Designing a nanobody against a DnaB-like N-terminal domain

A single phenylalanine stands out in this binding site, set in a loop beside helices that mix small hydrophobic side chains with acidic ones. The target is a Mycoplasmatota protein containing a DNA helicase DnaB-like N-terminal domain, and the sequence may represent just one domain. The binder is a nanobody. Every structure and every effect on binding described here comes from computational prediction, and none has been measured.

Target sequence: MAKVLPYHREAEQSVLGIIFLDPKEIVSVIDQLNQEDFFEQGHGLIFSAMKDLFQENLKIDYASVAARLEQTQNLERAGGKKYLFQLA

Starting nanobody: QVQLVESGGGLVQAGGSLRLSCAASRRTSTILEMAWFRQAPGKEREFVAKISWSLGTTTYGDSVKGRFTISRDNAEYLVYLQMDSLKPEDTAVYYCAALVIDRTGTRKRLAFYWGQGTQVTVSS

Co-folded model of the target and the binder:
Amino acid sequence: MAKVLPYHREAEQSVLGIIFLDPKEIVSVIDQLNQEDFFEQGHGLIFSAMKDLFQENLKIDYASVAARLEQTQNLERAGGKKYLFQLA
Amino acid sequence: QVQLVESGGGLVQAGGSLRLSCAASRRTSTILEMAWFRQAPGKEREFVAKISWSLGTTTYGDSVKGRFTISRDNAEYLVYLQMDSLKPEDTAVYYCAALVIDRTGTRKRLAFYWGQGTQVTVSS
């Protein structure tokens, strides 16, 4: 029983990228993932912001996620605007 | 944990077509996206195409756009790559990859899994 453990960072980036590309994709993961399921704290914060926006019936895009992270004082912990733009 | 098995590779003349298939196993993992990558000798692995599992949203690499089509069969856990208008530059090992939510014991984690690859050779 050999186990090949893929690199967590890239997988987490890809999930967030899927949601930025088509925000309706969050429906497929919103009940299956929580902030704590992300290995990198910054990715968990971004997902939590996306989840909050979804539950409030607000659009999810670079601008809204950045604004929410700034409002909660988590933008730098999430990697900053540049990193967030690279994910989007 | 997901196992991926590619098939459909082979030798084809330039201008021809091939259809690659990838079967995913271990249906207890949640598949979020499936993709094809390729690697030619001496080159870095190159993104070819991806498809989201839920909505079927597709994205293609610039070098294959208009010639390749990715599709999926959710019920059978299959993804396909239809390759048309093949060129010698398309010669490579083609890898299937899956982005999943993997549940092992009490934890959840996001992971990529990769197949072993299938050789595609395009002769002029």

Residues are numbered sequentially along each chain, without an antibody numbering scheme. The binder's CDR3 loop reaches the target's Phe38 and the surface from Pro6 to Val15, along with Gln32, Leu33 and Asp37. CDR1 meets the target's Ile18, Val29 and Gln32, while CDR2 lies against Lys24 and Glu25. Each trial mutates the reference, meaning the best design so far, and is compared with it.

Trial 1. Assuming the binder acquires Phe112Tyr, the complex is predicted to be about as stable as before. This CDR3 ring rests against the target's Glu10 and Ala11 in both versions, and the added hydroxyl forms a hydrogen bond to Ser14. That bond brings no evident gain, perhaps because it only replaces bonds to water. The starting design remains the reference.

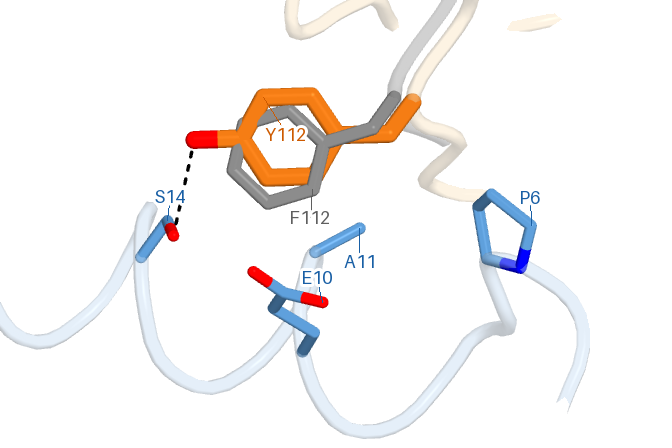
Phe112Tyr near target Glu10, Ala11 and Ser14, with the old side chain gray, the new one orange and target residues blue. Here and below, any dashes link polar atoms that lie close in one sampled model; the discussion ignores those that don't recur across predictions.

Trial 2. Predicted affinity following Leu32Ile and Leu110Asn turns out far lower. In the reference, CDR1's Leu32 touches the target's Val29, and CDR3's Leu110 nestles among Ala11, Glu12, Val15, Leu33 and Phe38. The variant cannot be placed reliably on the target. A polar amide in that largely hydrophobic pocket is the likelier cause, although the pair is not separated here. Neither mutation is kept.

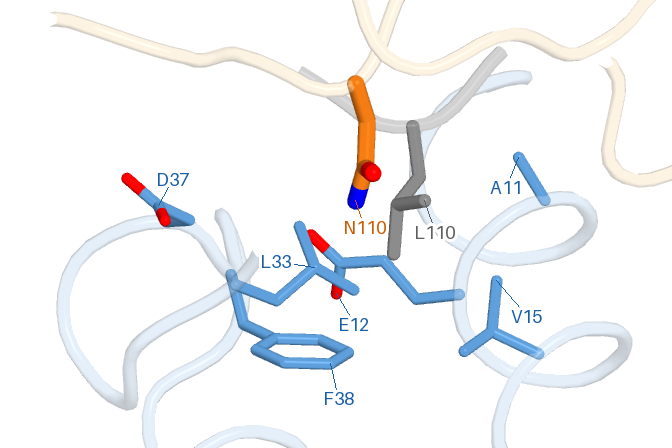
Leu110Asn among target Ala11, Glu12, Val15, Leu33 and Phe38.

Trial 3. With Arg109Thr, the modelled association seems to hold. The CDR3 arginine lies along the target's His8 and hydrogen-bonds to it, whereas the short threonine hardly reaches it. That contact therefore appears dispensable. With no gain either, the reference keeps arginine.

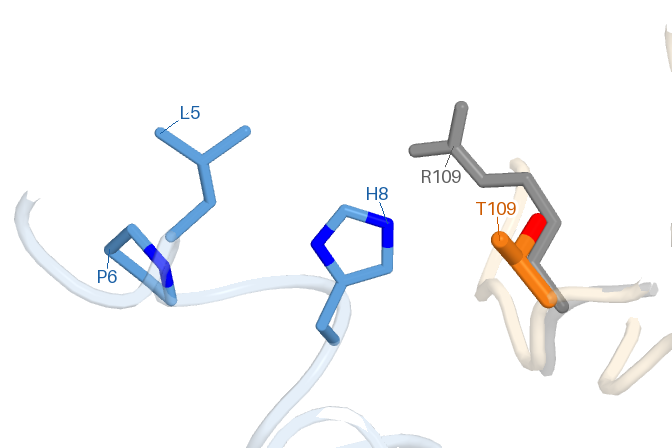
Arg109Thr beside target Leu5, Pro6 and His8.

Trial 4. In silico, the Leu55Trp variant's affinity is on par with the reference. Like leucine, the tryptophan in CDR2 leans on the target's Lys24 and Glu25. It adds a hydrogen bond to the Lys24 backbone, and the binder's Ser54 gains one to the target's Ser28. There is evidently room for a large ring, but the extra bonds bring no advantage and leucine stays.

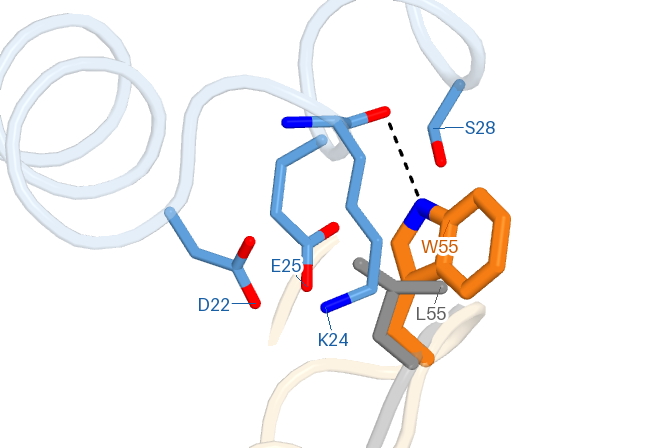
Leu55Trp next to target Lys24, Glu25 and Ser28.

Trial 5. Assuming the binder acquires Ser52Ala and Thr57Lys, both in CDR2, the complex is expected to be less stable. Alanine lacks the hydroxyl with which Ser52 hydrogen-bonds to the target's Glu25. Thr57 only skims the target's Leu21, Asp22 and Glu25, and lysine merely grazes Asp22 without forming a salt bridge. The lost hydrogen bond is a plausible cause, though either mutation could contribute. Both are dropped.

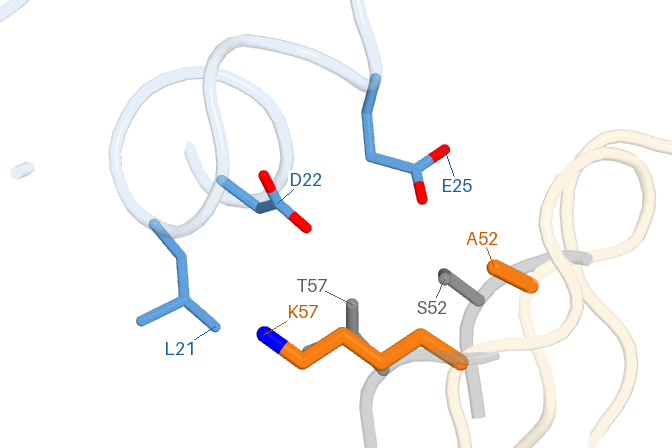
Ser52Ala and Thr57Lys facing target Leu21, Asp22 and Glu25.

Trial 6. Computed affinity following Leu110Phe turns out essentially unchanged. The ring occupies the same target pocket as leucine, between Ala11, Glu12, Val15, Leu33 and Phe38. Elsewhere, the binder's Leu32 loses contact with the target's Val29, and its Ile101 with Gln32. The pocket seems to accept a larger hydrophobe at some cost to neighbouring contacts. Leucine is retained.

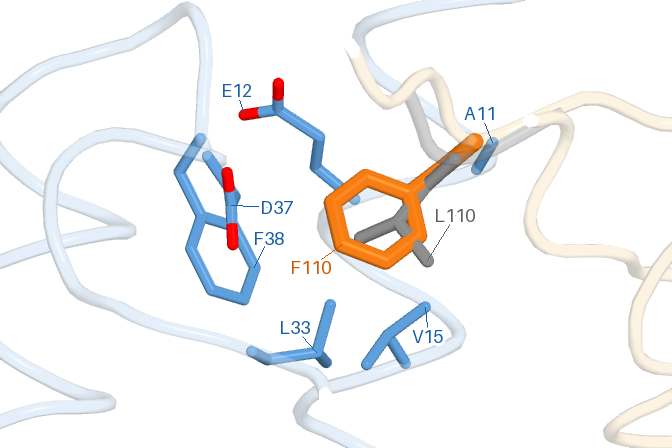
Leu110Phe among target Ala11, Glu12, Val15, Leu33 and Phe38.

Trial 7. With Leu99Met, the predicted association seems to deteriorate. Leu99 in CDR3 covers the target's Ala11, Ser14 and Val15, but methionine keeps only Val15. The binder also shifts, losing the hydrogen bond from its Thr30 to the target's Gln32 and the contact of its Glu33 with Ile18. Since both side chains are hydrophobic, leucine's branched shape is probably what suits this helix face. The mutation is discarded.

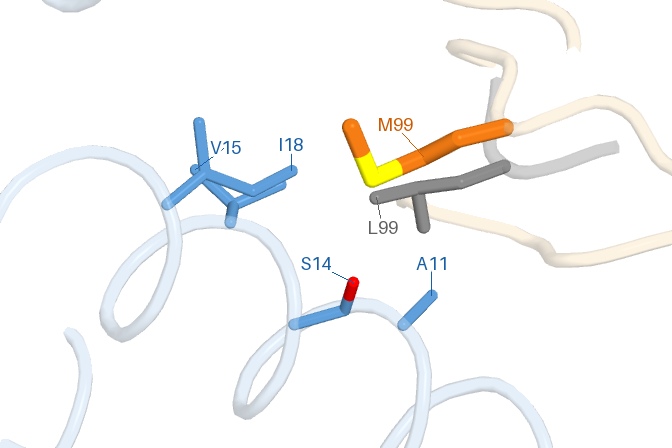
Leu99Met against target Ala11, Ser14, Val15 and Ile18.

Trial 8. In silico, the affinity of the variant with Glu33Lys and Leu55Arg declines relative to the reference. Lysine in CDR1 still touches the target's Ile18, but arginine gives up leucine's close fit against Lys24 and Glu25 and only brushes Glu25 and Ser28. The binder's Ser52 also loses its bond to Glu25, and Leu99 its contact with Ser14. Adding positive charge near an acidic surface is evidently not enough, though the blame cannot be divided. Neither mutation is carried forward.

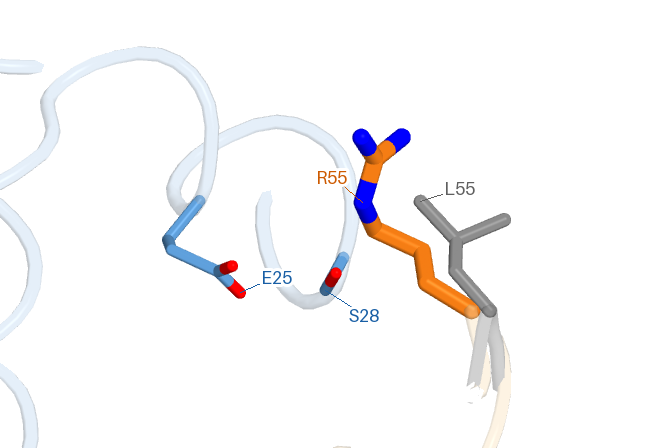
Leu55Arg near target Glu25 and Ser28, with the old binder superimposed on the new pose.

Trial 9. Assuming the binder acquires Ile101Leu and Arg109Lys, both in CDR3, the complex is predicted to be much less stable. In the reference, Ile101 sits against the target's Gln32 and Leu33, and Arg109 bonds to His8. The variant has no dependable binding geometry to inspect. Because position 109 tolerates threonine, suspicion falls on the altered branching at 101, but that remains an inference. The reference stands.

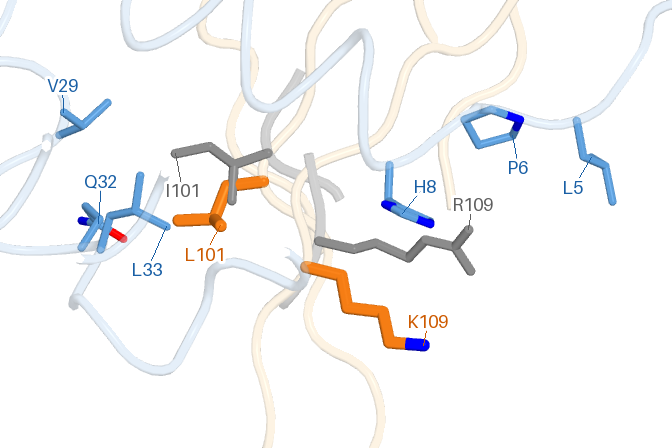
Ile101Leu and Arg109Lys with target His8, Val29, Gln32 and Leu33.

Trial 10. Modelled affinity following Leu32Val and Leu110Gly turns out far lower, with no convincing placement of the binder. Valine shortens the side chain facing the target's Val29, while glycine removes the one that fills the pocket by Val15, Leu33 and Phe38. An empty pocket and a more flexible CDR3 would both be costly, but this trial alone cannot assign the loss. The pair is rejected.

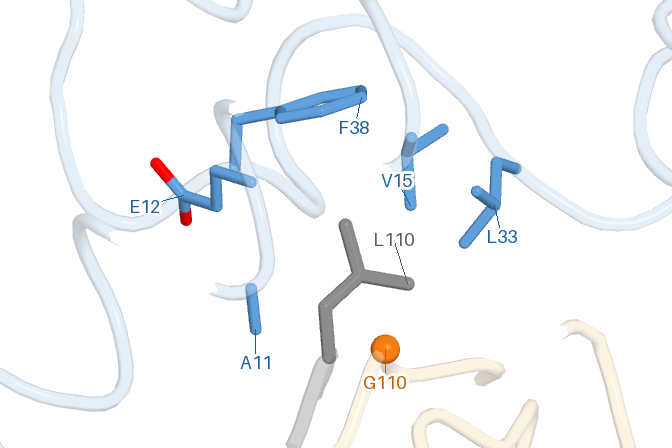
Leu110Gly at the pocket formed by target Ala11, Glu12, Val15, Leu33 and Phe38.

Trial 11. With Lys108Leu, the predicted association seems to deteriorate sharply. This CDR3 lysine forms a salt bridge with the target's Asp37 and a hydrogen bond to the backbone of Gln32. Leucine can make neither, and the variant finds no well-defined position. As a lone mutation, it is good evidence that Lys108 matters, probably through its charged tip. Lysine stays.

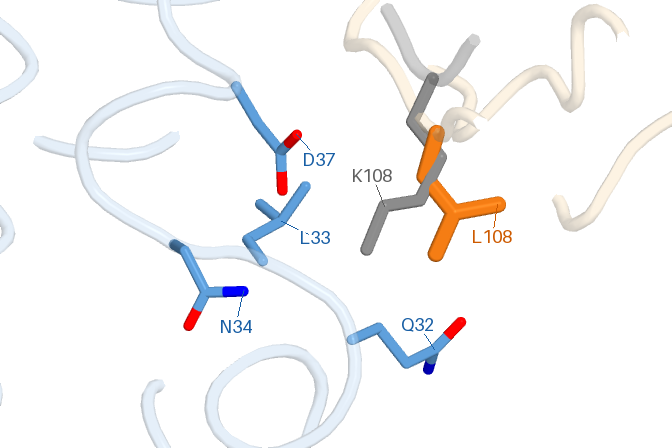
Lys108Leu beside target Gln32, Leu33, Asn34 and Asp37.

Trial 12. In silico, the affinity of the variant with Ser52Lys and Leu110Lys falls far below the reference, and its placement is uncertain. One lysine replaces the small hydroxyl side chain bonded to the target's Glu25. The other puts a charge where leucine meets Val15, Leu33 and Phe38. Burying that charge would be expensive even with the target's Glu12 nearby, though crowding at 52 may also contribute. Both are set aside.

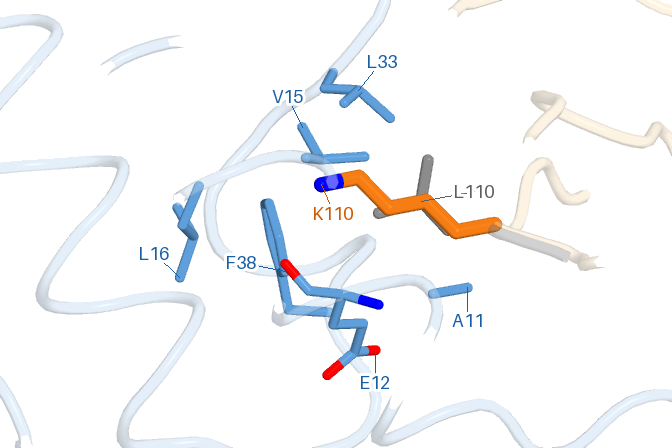
Leu110Lys near target Glu12, Val15, Leu33 and Phe38, with the variant superimposed on the earlier design's pose.

Trial 13. Assuming the binder acquires Leu32Val alone, the complex is expected to be about as stable as before. The smaller side chain still reaches the target's Val29. This points to Leu110Gly as the main source of the loss in trial 10 and, less directly, to Leu110Asn in trial 2. The reference keeps Leu32.

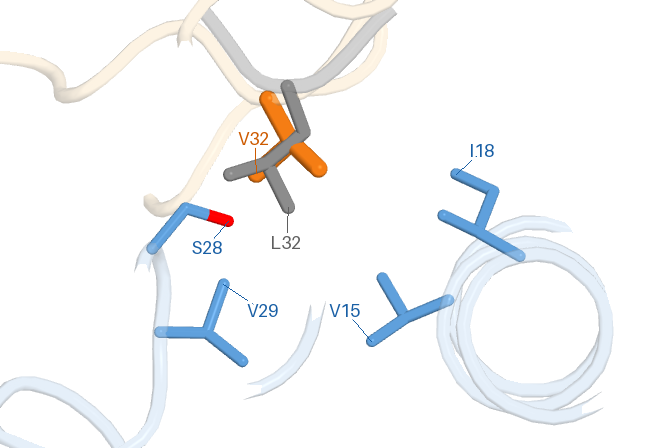
Leu32Val near target Val15, Ile18, Ser28 and Val29.

Trial 14. Predicted affinity following Ala111Arg turns out about the same. Alanine in CDR3 touches the target's Pro6, while arginine lies against His8 instead. Tolerance of so different a side chain suggests an open edge of the interface. The mutation is not adopted.

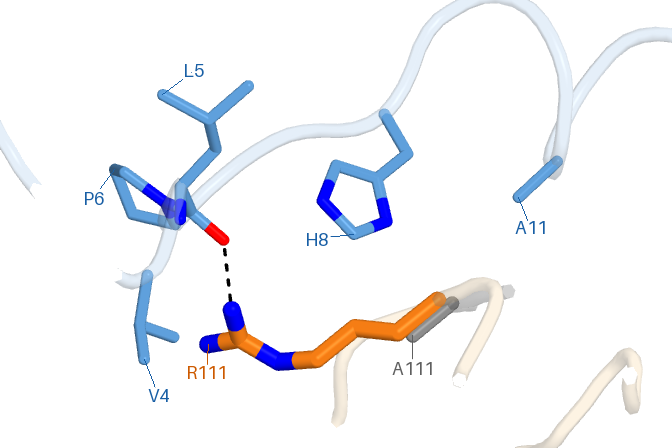
Ala111Arg beside target Pro6, His8 and Ala11.

Trial 15. With Ile101Phe and Arg109Tyr, the modelled association seems to deteriorate severely, leaving no trustworthy arrangement of the chains. Aromatic rings replace the binder's isoleucine at the target's Gln32 and Leu33 and its arginine at His8. Together with trial 9, this suggests a tight shape requirement at 101, although that position never changes without 109. Both original residues remain.

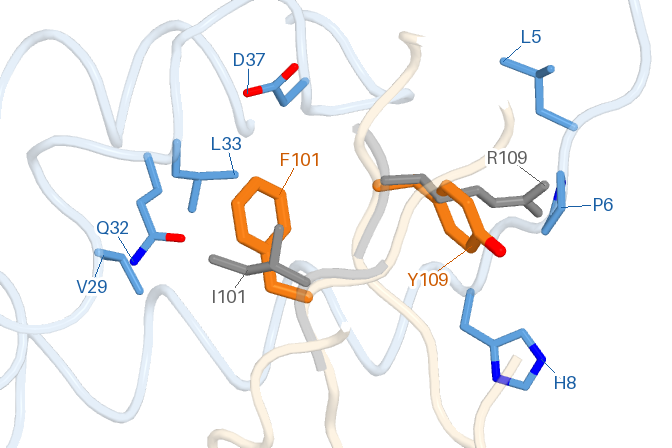
Ile101Phe and Arg109Tyr with target His8, Gln32, Leu33 and Asp37.

Trial 16. In silico, the Ser52Thr variant's affinity improves over the reference. Threonine preserves the hydrogen bond to the target's Glu25 and also presses against Glu25 and Ile18. Its extra methyl group probably fills spare space without sacrificing the hydroxyl. Farther away, the binder's Arg107 gains a bond to the target's Glu36 backbone, and Arg109 sits less closely against His8. This variant becomes the reference.

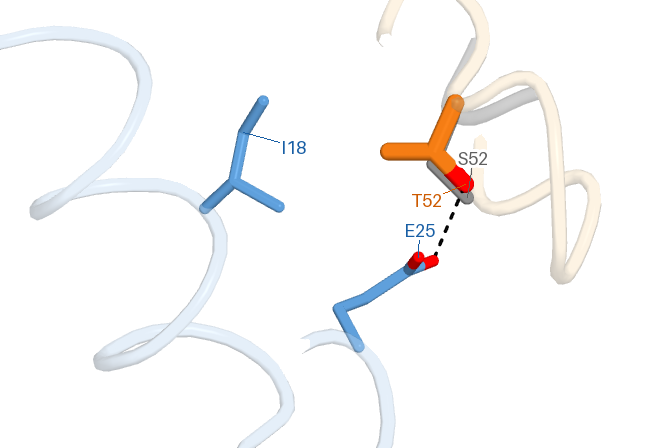
Ser52Thr with target Ile18 and Glu25.

Trial 17. Assuming the binder acquires Leu110Met and Phe112Ile, the complex is predicted to be more stable. Methionine meets the same pocket residues as leucine. Isoleucine keeps the target's Glu10 and Ala11 but loses a contact that Phe112 makes with Ser14 in the current reference, and the Arg107 bond to Glu36 disappears. These contacts do not explain the gain. Flexible methionine may fit the pocket more comfortably, but neither mutation can be credited alone. Both join Thr52 in the new reference.

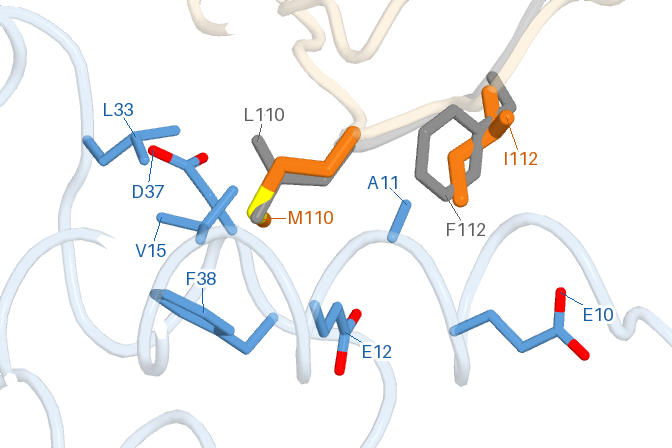
Leu110Met and Phe112Ile against target Glu10, Ala11, Val15, Leu33 and Phe38.

Trial 18. Computed affinity following Thr52Val and Arg103Ser turns out far lower. Valine touches the target's Ile18 and Glu25 but cannot hydrogen-bond, and serine in CDR3 loses arginine's bond to Gln32. The binder's Ser54 picks up a bond to Glu25, while the Lys108 salt bridge to Asp37 breaks. With polar links lost in both loops, the decline cannot be pinned on one mutation. Neither is kept.

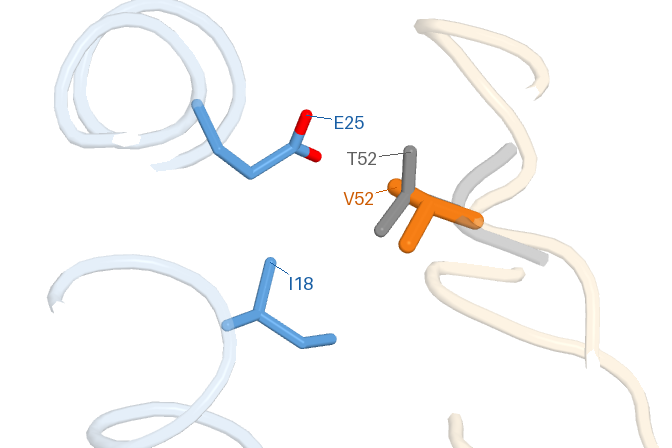
Thr52Val with target Ile18 and Glu25.

Trial 19. With Ser54Phe, the predicted association seems to improve. The CDR2 serine makes only glancing contact with the target's Glu25 and Ser28, whereas the ring settles against Glu25, Val27 and Ser28. It probably helps by covering helix surface that serine leaves exposed. The mutation is kept.

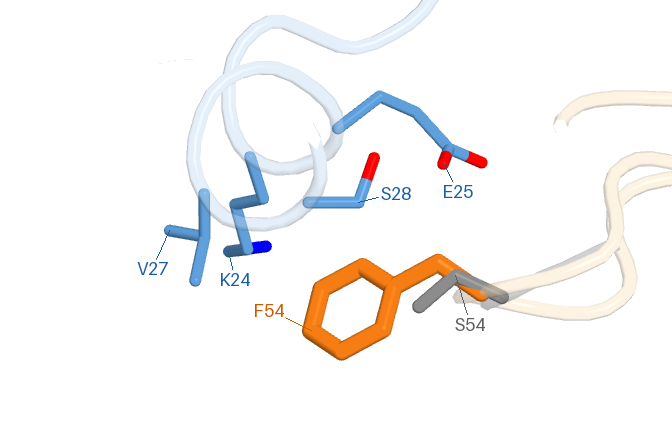
Ser54Phe beside target Lys24, Glu25, Val27 and Ser28.

The best design overall carries Ser52Thr, Ser54Phe, Leu110Met and Phe112Ile. It is predicted to bind far better than the starting nanobody, with a confidently modelled interface.

Final nanobody: QVQLVESGGGLVQAGGSLRLSCAASRRTSTILEMAWFRQAPGKEREFVAKITWFLGTTTYGDSVKGRFTISRDNAEYLVYLQMDSLKPEDTAVYYCAALVIDRTGTRKRMAIYWGQGTQVTVSS

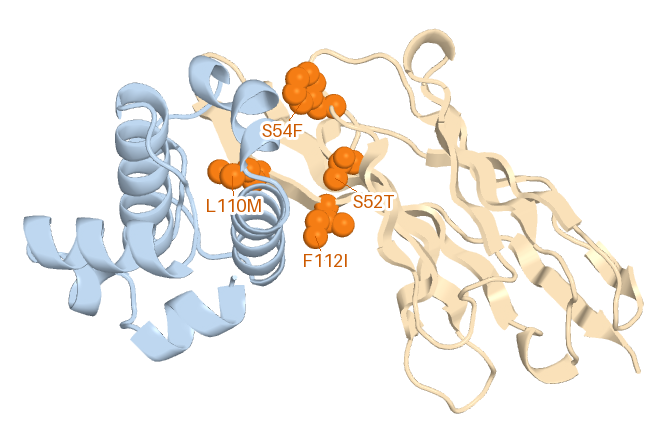
The whole final complex, with the target pale blue, the binder pale orange and side chains that differ from the start as orange spheres.

The predictions favor a hydrophobic CDR3 core secured by a few polar links. Binder position 110 needs a sizeable nonpolar side chain for the target pocket by Val15, Leu33 and Phe38: leucine, phenylalanine and methionine all fit, while every variant with asparagine, glycine or lysine there fares far worse. Leucine is preferred over methionine at 99, and lysine should stay at 108, opposite the target's Asp37. Keeping isoleucine at 101 and arginine at 103 is prudent, though that evidence comes only from paired mutations.

In CDR2, the predictions favor threonine at 52, with its hydroxyl bonded to the target's Glu25, phenylalanine at 54 over Val27 and Ser28, and a hydrophobic side chain at 55. Binder positions 32, 109, 111 and 112 tolerate at least some substitution. The changes to avoid are emptying the pocket or making its occupant polar, removing the groups that bond to Asp37 and Glu25, and adding positive charge simply because the target is acidic.